Researcher: The target is an acyl-CoA thioester hydrolase from Bacteroidota, or possibly one domain of it: MATIHLQDFKFSIPLSIRWNDLDPLNHVNNVYYFEYFQMGRGYYMPTACPKWDWTKHMFVIAHIECDYFKELKLTAAKPTIKLRTSSLGEKSFEIEYLITSLDKENNEVIHAKGKSIQVLIDTTLGKSIEIPDWLREAIMDYEPAL

The starting design is a 69-residue minibinder: SKITKEEEEEYRRIIRKILRNFKGDKLSEEEIEEIVDEMIERLKEEPLPIEEIAQILFKYLNKKFKLKN

In silico complex, binder last:
Amino acid sequence: MATIHLQDFKFSIPLSIRWNDLDPLNHVNNVYYFEYFQMGRGYYMPTACPKWDWTKHMFVIAHIECDYFKELKLTAAKPTIKLRTSSLGEKSFEIEYLITSLDKENNEVIHAKGKSIQVLIDTTLGKSIEIPDWLREAIMDYEPAL
Amino acid sequence: SKITKEEEEEYRRIIRKILRNFKGDKLSEEEIEEIVDEMIERLKEEPLPIEEIAQILFKYLNKKFKLKN
Repeated sequence: MATIHLQDFKFSIPLSIRWNDLDPLNHVNNVYYFEYFQMGRGYYMPTACPKWDWTKHMFVIAHIECDYFKELKLTAAKPTIKLRTSSLGEKSFEIEYLITSLDKENNEVIHAKGKSIQVLIDTTLGKSIEIPDWLREAIMDYEPAL
Repeated sequence: SKITKEEEEEYRRIIRKILRNFKGDKLSEEEIEEIVDEMIERLKEEPLPIEEIAQILFKYLNKKFKLKN
């Protein structure tokens, strides 16, 4: 079994769980984890790469997955999403996600683990491109385990 | 509307910027404002993150100009 290395995730933000995210059993519906991943990417990209500008740069998602370990409730203490870039390819890069909260003893509880593959797009040409040096270098500087 | 007036104005600014960056050379100002207005009506019903707004606009512009990847 692969070990989850929480210390490798230096980027995290509070997770905003909405009433509408819950299923009839008062647990976050599995589909909304992908929305949480997307929200996390929104803040992650400009943080990992200060030159990243969502009005100029974009990627498409070629793959996304989520493993669910523990139900997440609206009452979870300090629900958090963590992101890191786990791999850099020629035109694509992998992001890993953790969704966590705190138990009563303030230990981290891992609710879900995700992974996505982003492919860089030149918005003018409408086609995939190689990761430019400014993006590759920024991510390499930001991520401790790369 | 699920967005405030202040949020609407910020969305308009962001959408114009995306459109001008993606295909500004191929869009008239009238076309830009038409697309902005349409997108705002959608956002009034359901606010969206900027990544998704950019994706929607990208797909629309590719189809409009029949770009090849």

Where do they meet?

Modeller: Binder helices 1 and 3 lie against the target's D53 to H57 loop and the strand residues M58 and F59. The site also takes in the target's I121 to G126 stretch, and Q38 and R41 on a helix. All structures and binding effects here are computed from models, not measured.

Researcher: What does K17Y/F22Q/E51Q do? In binder helix 1, K17 touches target T55, and F22 touches target K56, M58 and T123. In helix 3, E51 forms a salt bridge with target R41 and rests against W54 and F59.

Modeller: The mutant ranks far below the parent, meaning the best design so far. It has no reliable placement, and the three swaps' effects can't be separated.

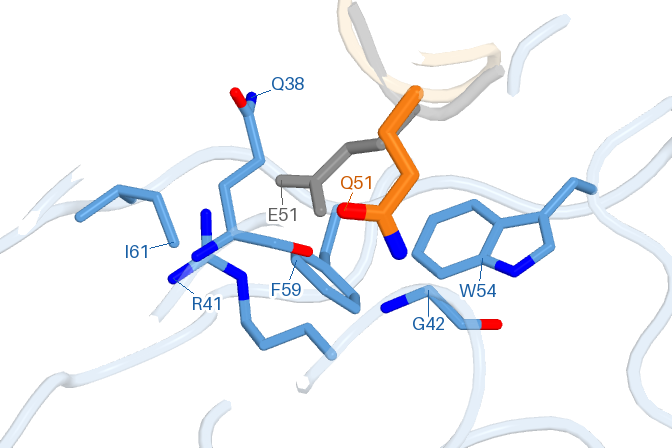
E51Q overlaid on the parent's pose, with the old side chain gray, the new one orange, and target residues including R41, W54 and F59 blue. Only one of the repeated predictions is pictured each time, with dashes for its possible hydrogen bonds; the text counts only contacts that most of the models share.

Researcher: And F22L/I50H/L67Y? Besides F22, this changes two helix 3 residues: I50, which lies on target W54, and L67, which grazes target T124.

Modeller: It is predicted to impair binding severely, and its position is uncertain. Poorer hydrophobic packing at binder positions 22 and 50 is one possible cause.

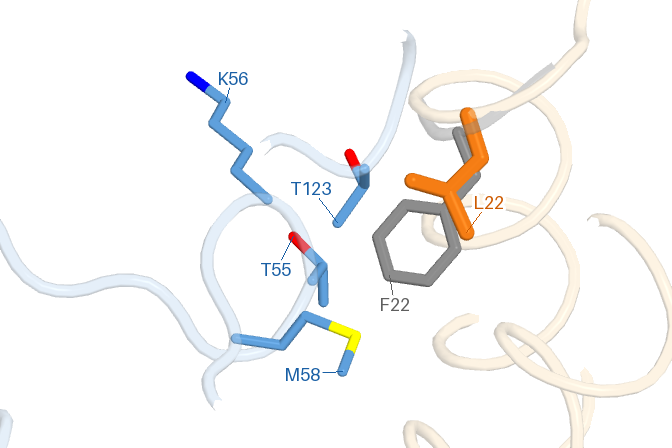
F22L overlaid on the parent's pose, with target K56, M58 and T123.

Researcher: F22L/Q55H/F58N also reaches into helix 3, where Q55 hydrogen-bonds to the backbone of target F59, and F58 sits against target M58, I121, T123 and G126. How does it fare?

Modeller: It ranks far lower, with no dependable arrangement. Removing both aromatic rings around target M58 may be costly, though neither swap is isolated.

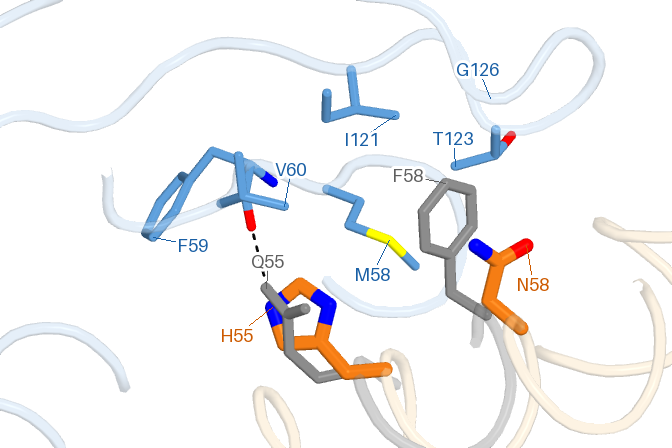
F58N and Q55H, with target M58, F59, I121 and T123.

Researcher: What about E51R alone, replacing the partner of target R41?

Modeller: The modelled interaction gets much weaker. New contacts can't be assigned, but reversing the charge probably turns attraction to R41 into repulsion.

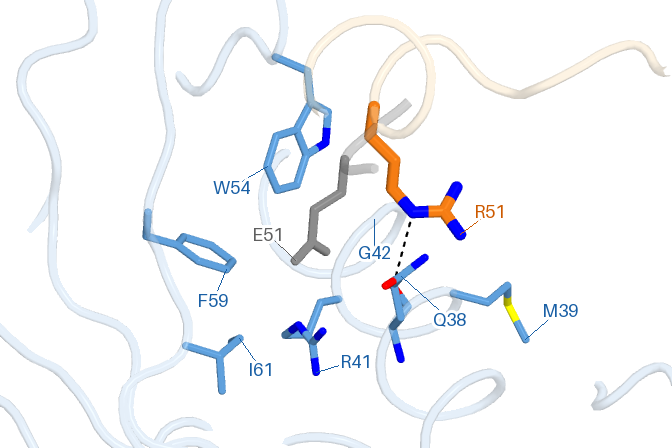
E51R, with target R41, W54 and F59.

Researcher: And K17S, at the helix 1 lysine resting on target T55?

Modeller: It is predicted to be deleterious, and the binder's placement becomes unclear. Serine may be too short to cover that threonine.

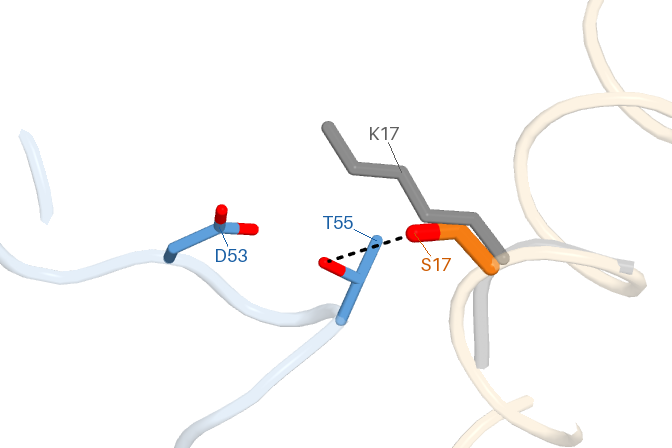
K17S beside target D53 and T55.

Researcher: I50L changes a helix 3 residue lying on target W54. What happens?

Modeller: It ranks higher and becomes the parent. Leucine touches the same tryptophan, so the contacts alone don't explain the gain. Branching farther from the backbone may fit the ring better, and generally suits a helix.

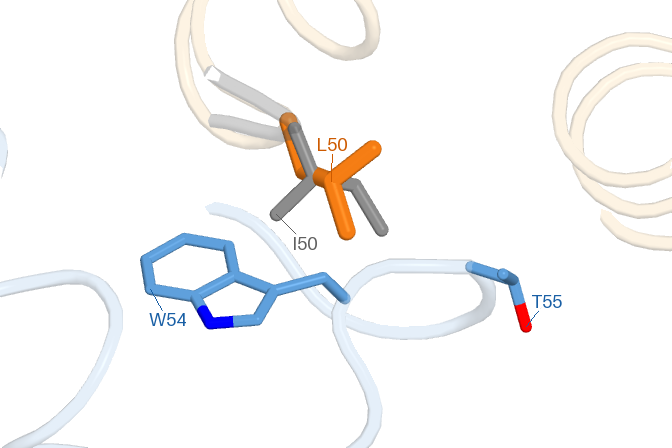
I50L beside target W54 and T55.

Researcher: With L50 in place, binder E51 still pairs with target R41. How does E51R do here?

Modeller: Again it ranks far lower, without a trustworthy pose. The neighbouring leucine apparently can't offset the likely clash of positive charges.

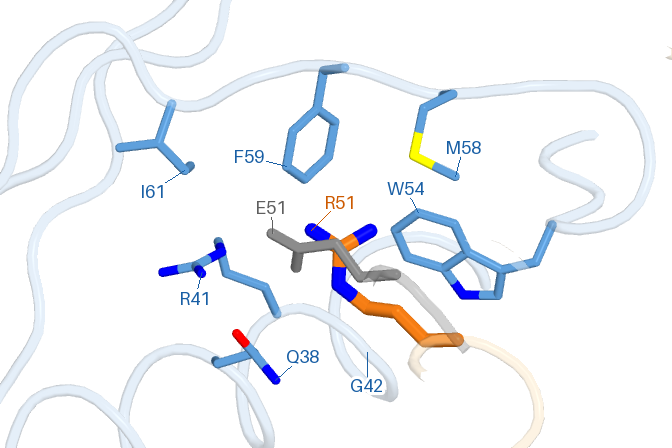
E51R, with target Q38, R41, W54 and F59.

Researcher: And E51Q, putting an uncharged side chain of similar size at that salt bridge?

Modeller: The modelled interaction gets weaker. Glutamine touches target G42 and W54, but not R41 or F59. Binder F22 picks up target T55, while binder P49 leaves target Q38 and binder Q55 loses its backbone bond to target F59. Since the shape hardly changes, the charge probably matters.

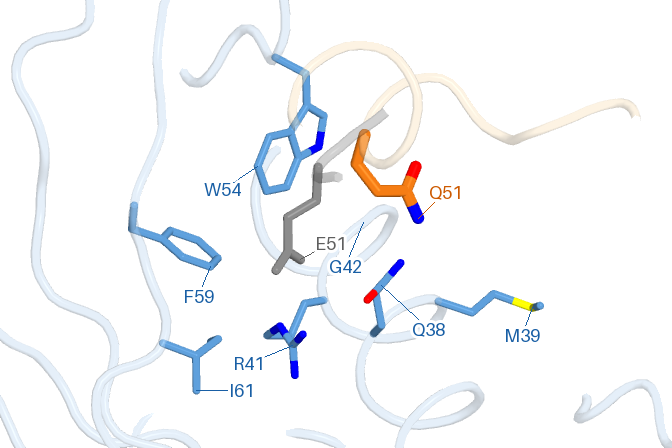
E51Q, with target R41, G42, W54 and F59.

Researcher: What of N21H/E51Q/K63L? In helix 1, N21 nestles against target T55, hydrogen-bonding to its side chain and backbone. K63 in helix 3 has no lasting target contact.

Modeller: This mutant is predicted to be strongly deleterious and can't be placed reliably. It falls further than E51Q alone, perhaps because histidine disrupts those bonds, though K63L could contribute.

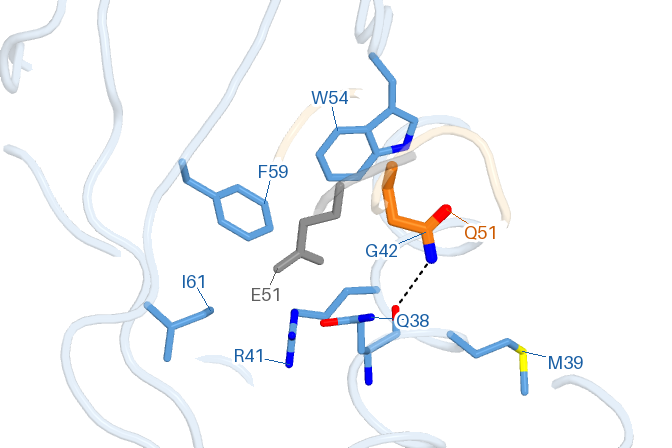
E51Q, with target Q38, R41 and W54.

Researcher: How does N21R do alone, at that same partner of target T55?

Modeller: It ranks far below the parent, with its contacts unresolved. Arginine can donate hydrogen bonds, but is probably too long to reproduce asparagine's geometry.

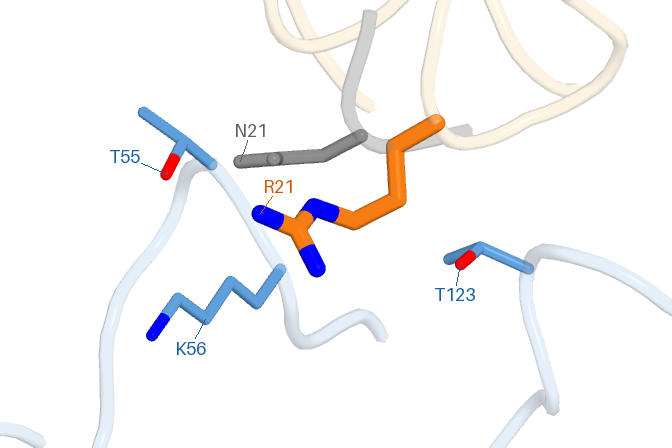
N21R near target T55, K56 and T123.

Researcher: Consider F22Q/E51A/Q55V. Binder F22 lies on target K56, M58 and T123, E51 pairs with target R41, and Q55 meets target M58 and the F59 backbone.

Modeller: The modelled interaction becomes far weaker, and no clear pose emerges. An aromatic ring, a charge and a hydrogen-bonding amide all leave their positions, and any of them might matter.

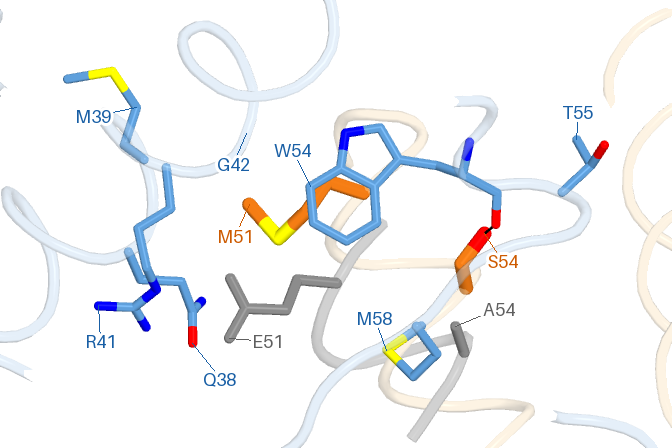
E51M and A54S, with target Q38, R41, G42 and W54.

Researcher: That comparison covers F22Q/E51A/Q55V. What about Y11F/E51M/A54S, which precedes it on the same parent? Y11 in helix 1 has no persistent target contact, E51 holds the salt bridge, and A54 in helix 3 just brushes target W54 and M58.

Modeller: It ranks lower. Methionine lies against target Q38, G42 and W54, serine hydrogen-bonds to the W54 backbone, and binder E52 bonds to target Q38. These gains apparently don't repay the lost salt bridge and the lost contacts of binder F22, P49 and Q55 with target M58, Q38 and F59, respectively. The drop is smaller than for F22Q/E51A/Q55V.

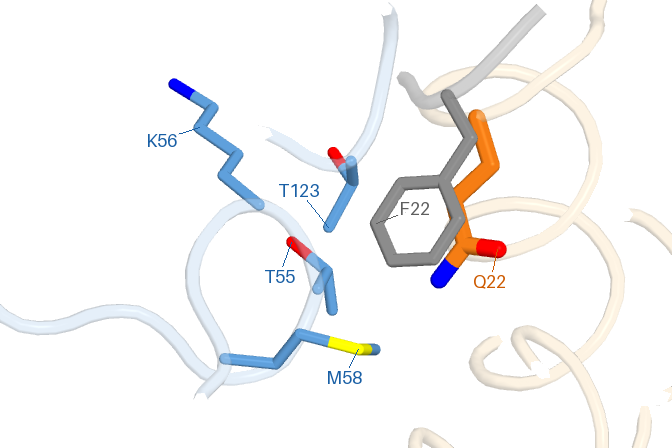
F22Q, with target K56, M58 and T123.

Researcher: What does N21V do to the asparagine bonded to target T55?

Modeller: It is predicted to impair binding greatly, leaving the pose in doubt. Valine is compact, but its side chain can't hydrogen-bond. Together with N21R, this suggests the position needs both polarity and a suitable reach.

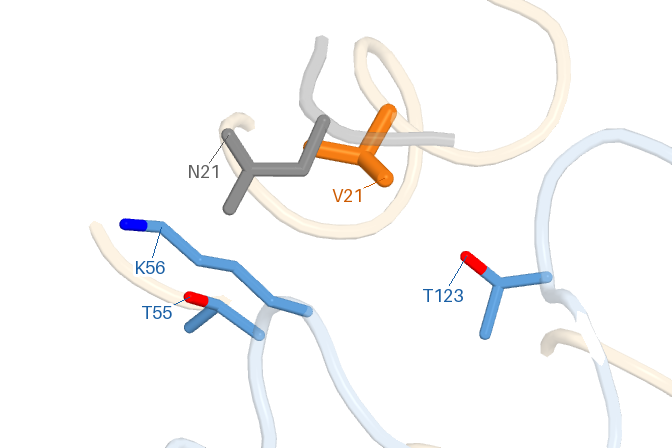
N21V near target T55, K56 and T123.

Researcher: And E51V, where glutamate meets target R41, W54 and F59?

Modeller: That mutant ranks much lower. Valine touches target G42 and W54, with no salt bridge. Binder F22 trades target M58 for T55, and binder E52 bonds to target Q38, but binder P49 leaves Q38 and binder N21 loses its bond to the T55 side chain. Hydrophobic contact seems a poor substitute for the charge pair.

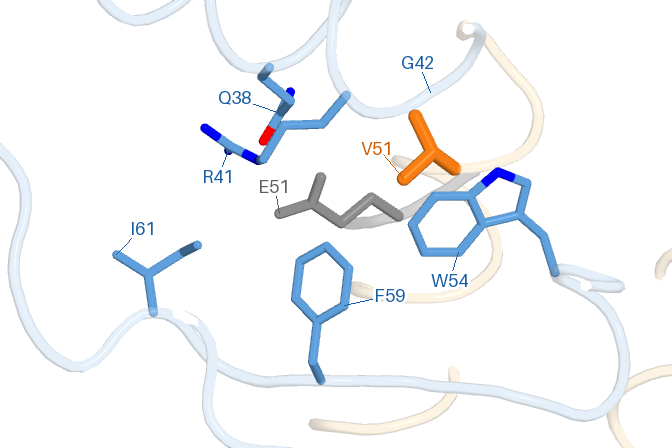
E51V, with target R41, G42 and W54.

Researcher: I18V alters a helix 1 residue that leans on target T55. What is the prediction?

Modeller: The modelled interaction weakens. Valine still reaches T55, so no lost contact accounts for it. With one carbon fewer, it may fit less snugly.

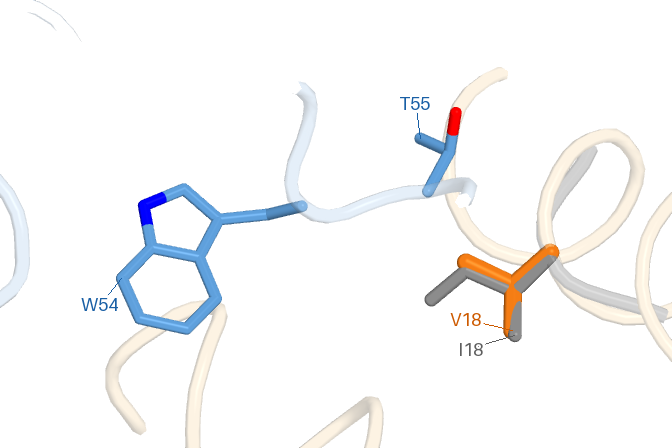
I18V beside target W54 and T55.

Researcher: How about I15T/A54Q/K64Y? I15 in helix 1 and K64 in helix 3 have no regular target partners, while A54 skims target W54 and M58.

Modeller: It is predicted to improve binding, and all three swaps join L50 in the parent. Binder Q54 hydrogen-bonds to the backbone of target W54 and H57 and lies against W54 and M58. The other two still make no lasting contact, so glutamine's reach and amide are the likeliest explanation, though no mutant isolates that swap.

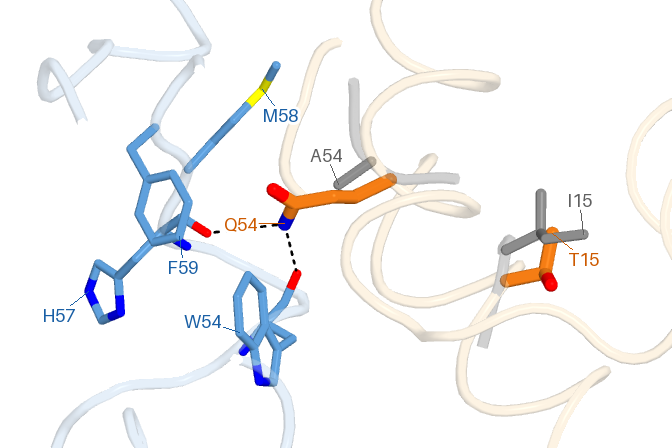
A54Q and I15T, with target W54, H57 and M58.

Researcher: What happens with K17N, at the lysine touching target T55?

Modeller: It is predicted to be about neutral, and the parent keeps lysine. Asparagine still touches T55, perhaps offering enough bulk where serine doesn't, although the parents differ. Binder E51 gains contact with target Q38, while binder Q54 loses its packing against target W54, and binder Q55 lets go of target M58 and F59.

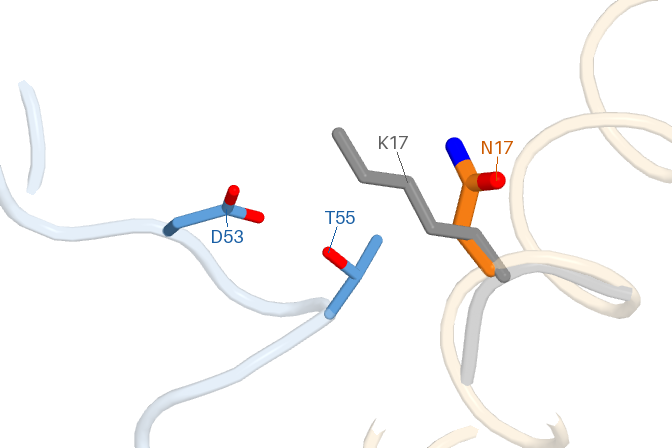
K17N beside target D53 and T55.

Researcher: And N62M? That helix 3 asparagine has no consistent contact with the target.

Modeller: The modelled interaction gets stronger, and the swap is carried forward. Methionine reaches target G126. Glycine leaves its backbone accessible, which may suit a long, flexible, nonpolar side chain.

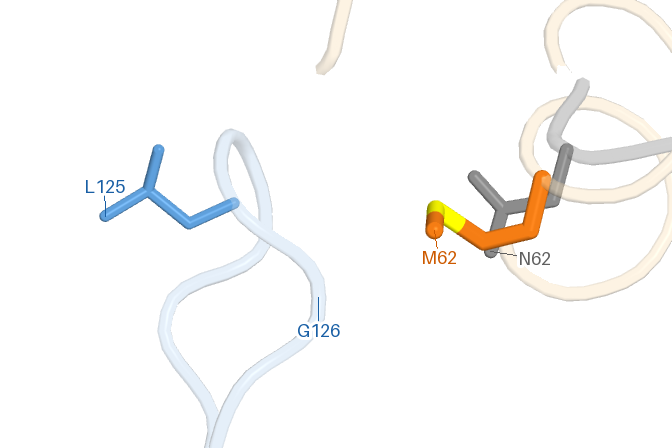
N62M beside target L125 and G126.

Researcher: What about K17A/E51Q/E52R? Binder K17 touches target T55, E51 pairs with target R41, and its helix 3 neighbour E52 grazes target Q38.

Modeller: It ranks far lower and has no reliable placement. E51Q is already unfavorable alone in an earlier parent. Adding positive charge near target R41 and shortening binder residue 17 may compound that.

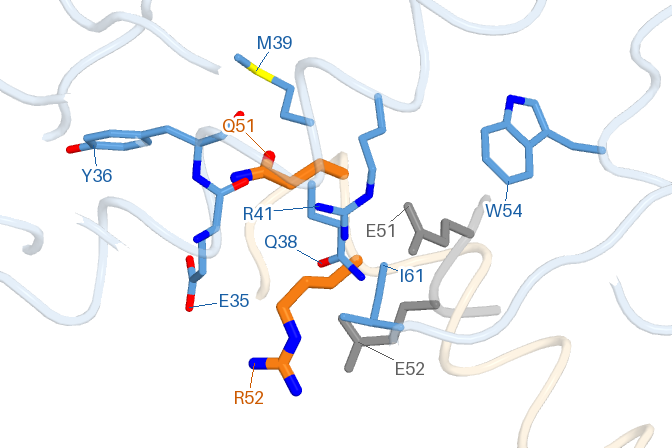
E51Q and E52R overlaid on the parent's pose, with target Q38, R41 and W54.

Researcher: Which design ranks highest overall?

Modeller: The one carrying I15T/I50L/A54Q/N62M/K64Y, which ranks far above the start and has a confidently predicted interface: SKITKEEEEEYRRITRKILRNFKGDKLSEEEIEEIVDEMIERLKEEPLPLEEIQQILFKYLMKYFKLKN

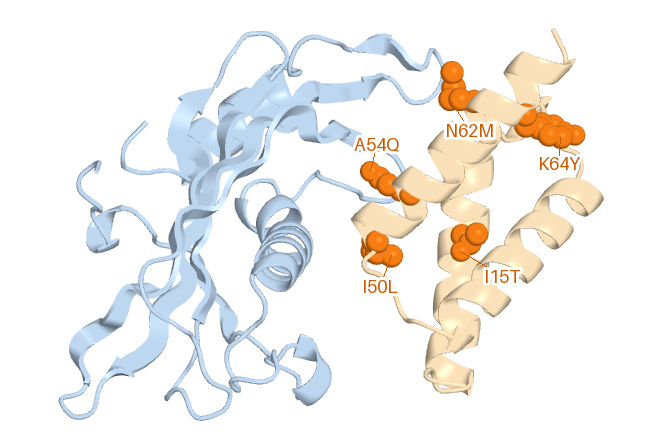
The final complex, with the target pale blue, the binder pale orange, and side chains that differ from the start as orange spheres.

Researcher: So what does this target want from a binder?

Modeller: The predictions favor two polar anchors on the binder: glutamate at 51, facing target R41, and asparagine at 21, bonded to target T55. Around them, they prefer leucine at 50 on target W54, isoleucine at 18 on T55, and methionine at 62 on target G126. Position 17 accepts lysine or asparagine.

The top design also has glutamines at 54 and 55 bonding to the target backbone, and phenylalanines at 22 and 58 against target T123 and nearby residues, though those four positions change only in combinations. The predictions favor avoiding a neutral or positive residue at 51, a long or nonpolar replacement at 21, and trimming to serine at 17 or valine at 18.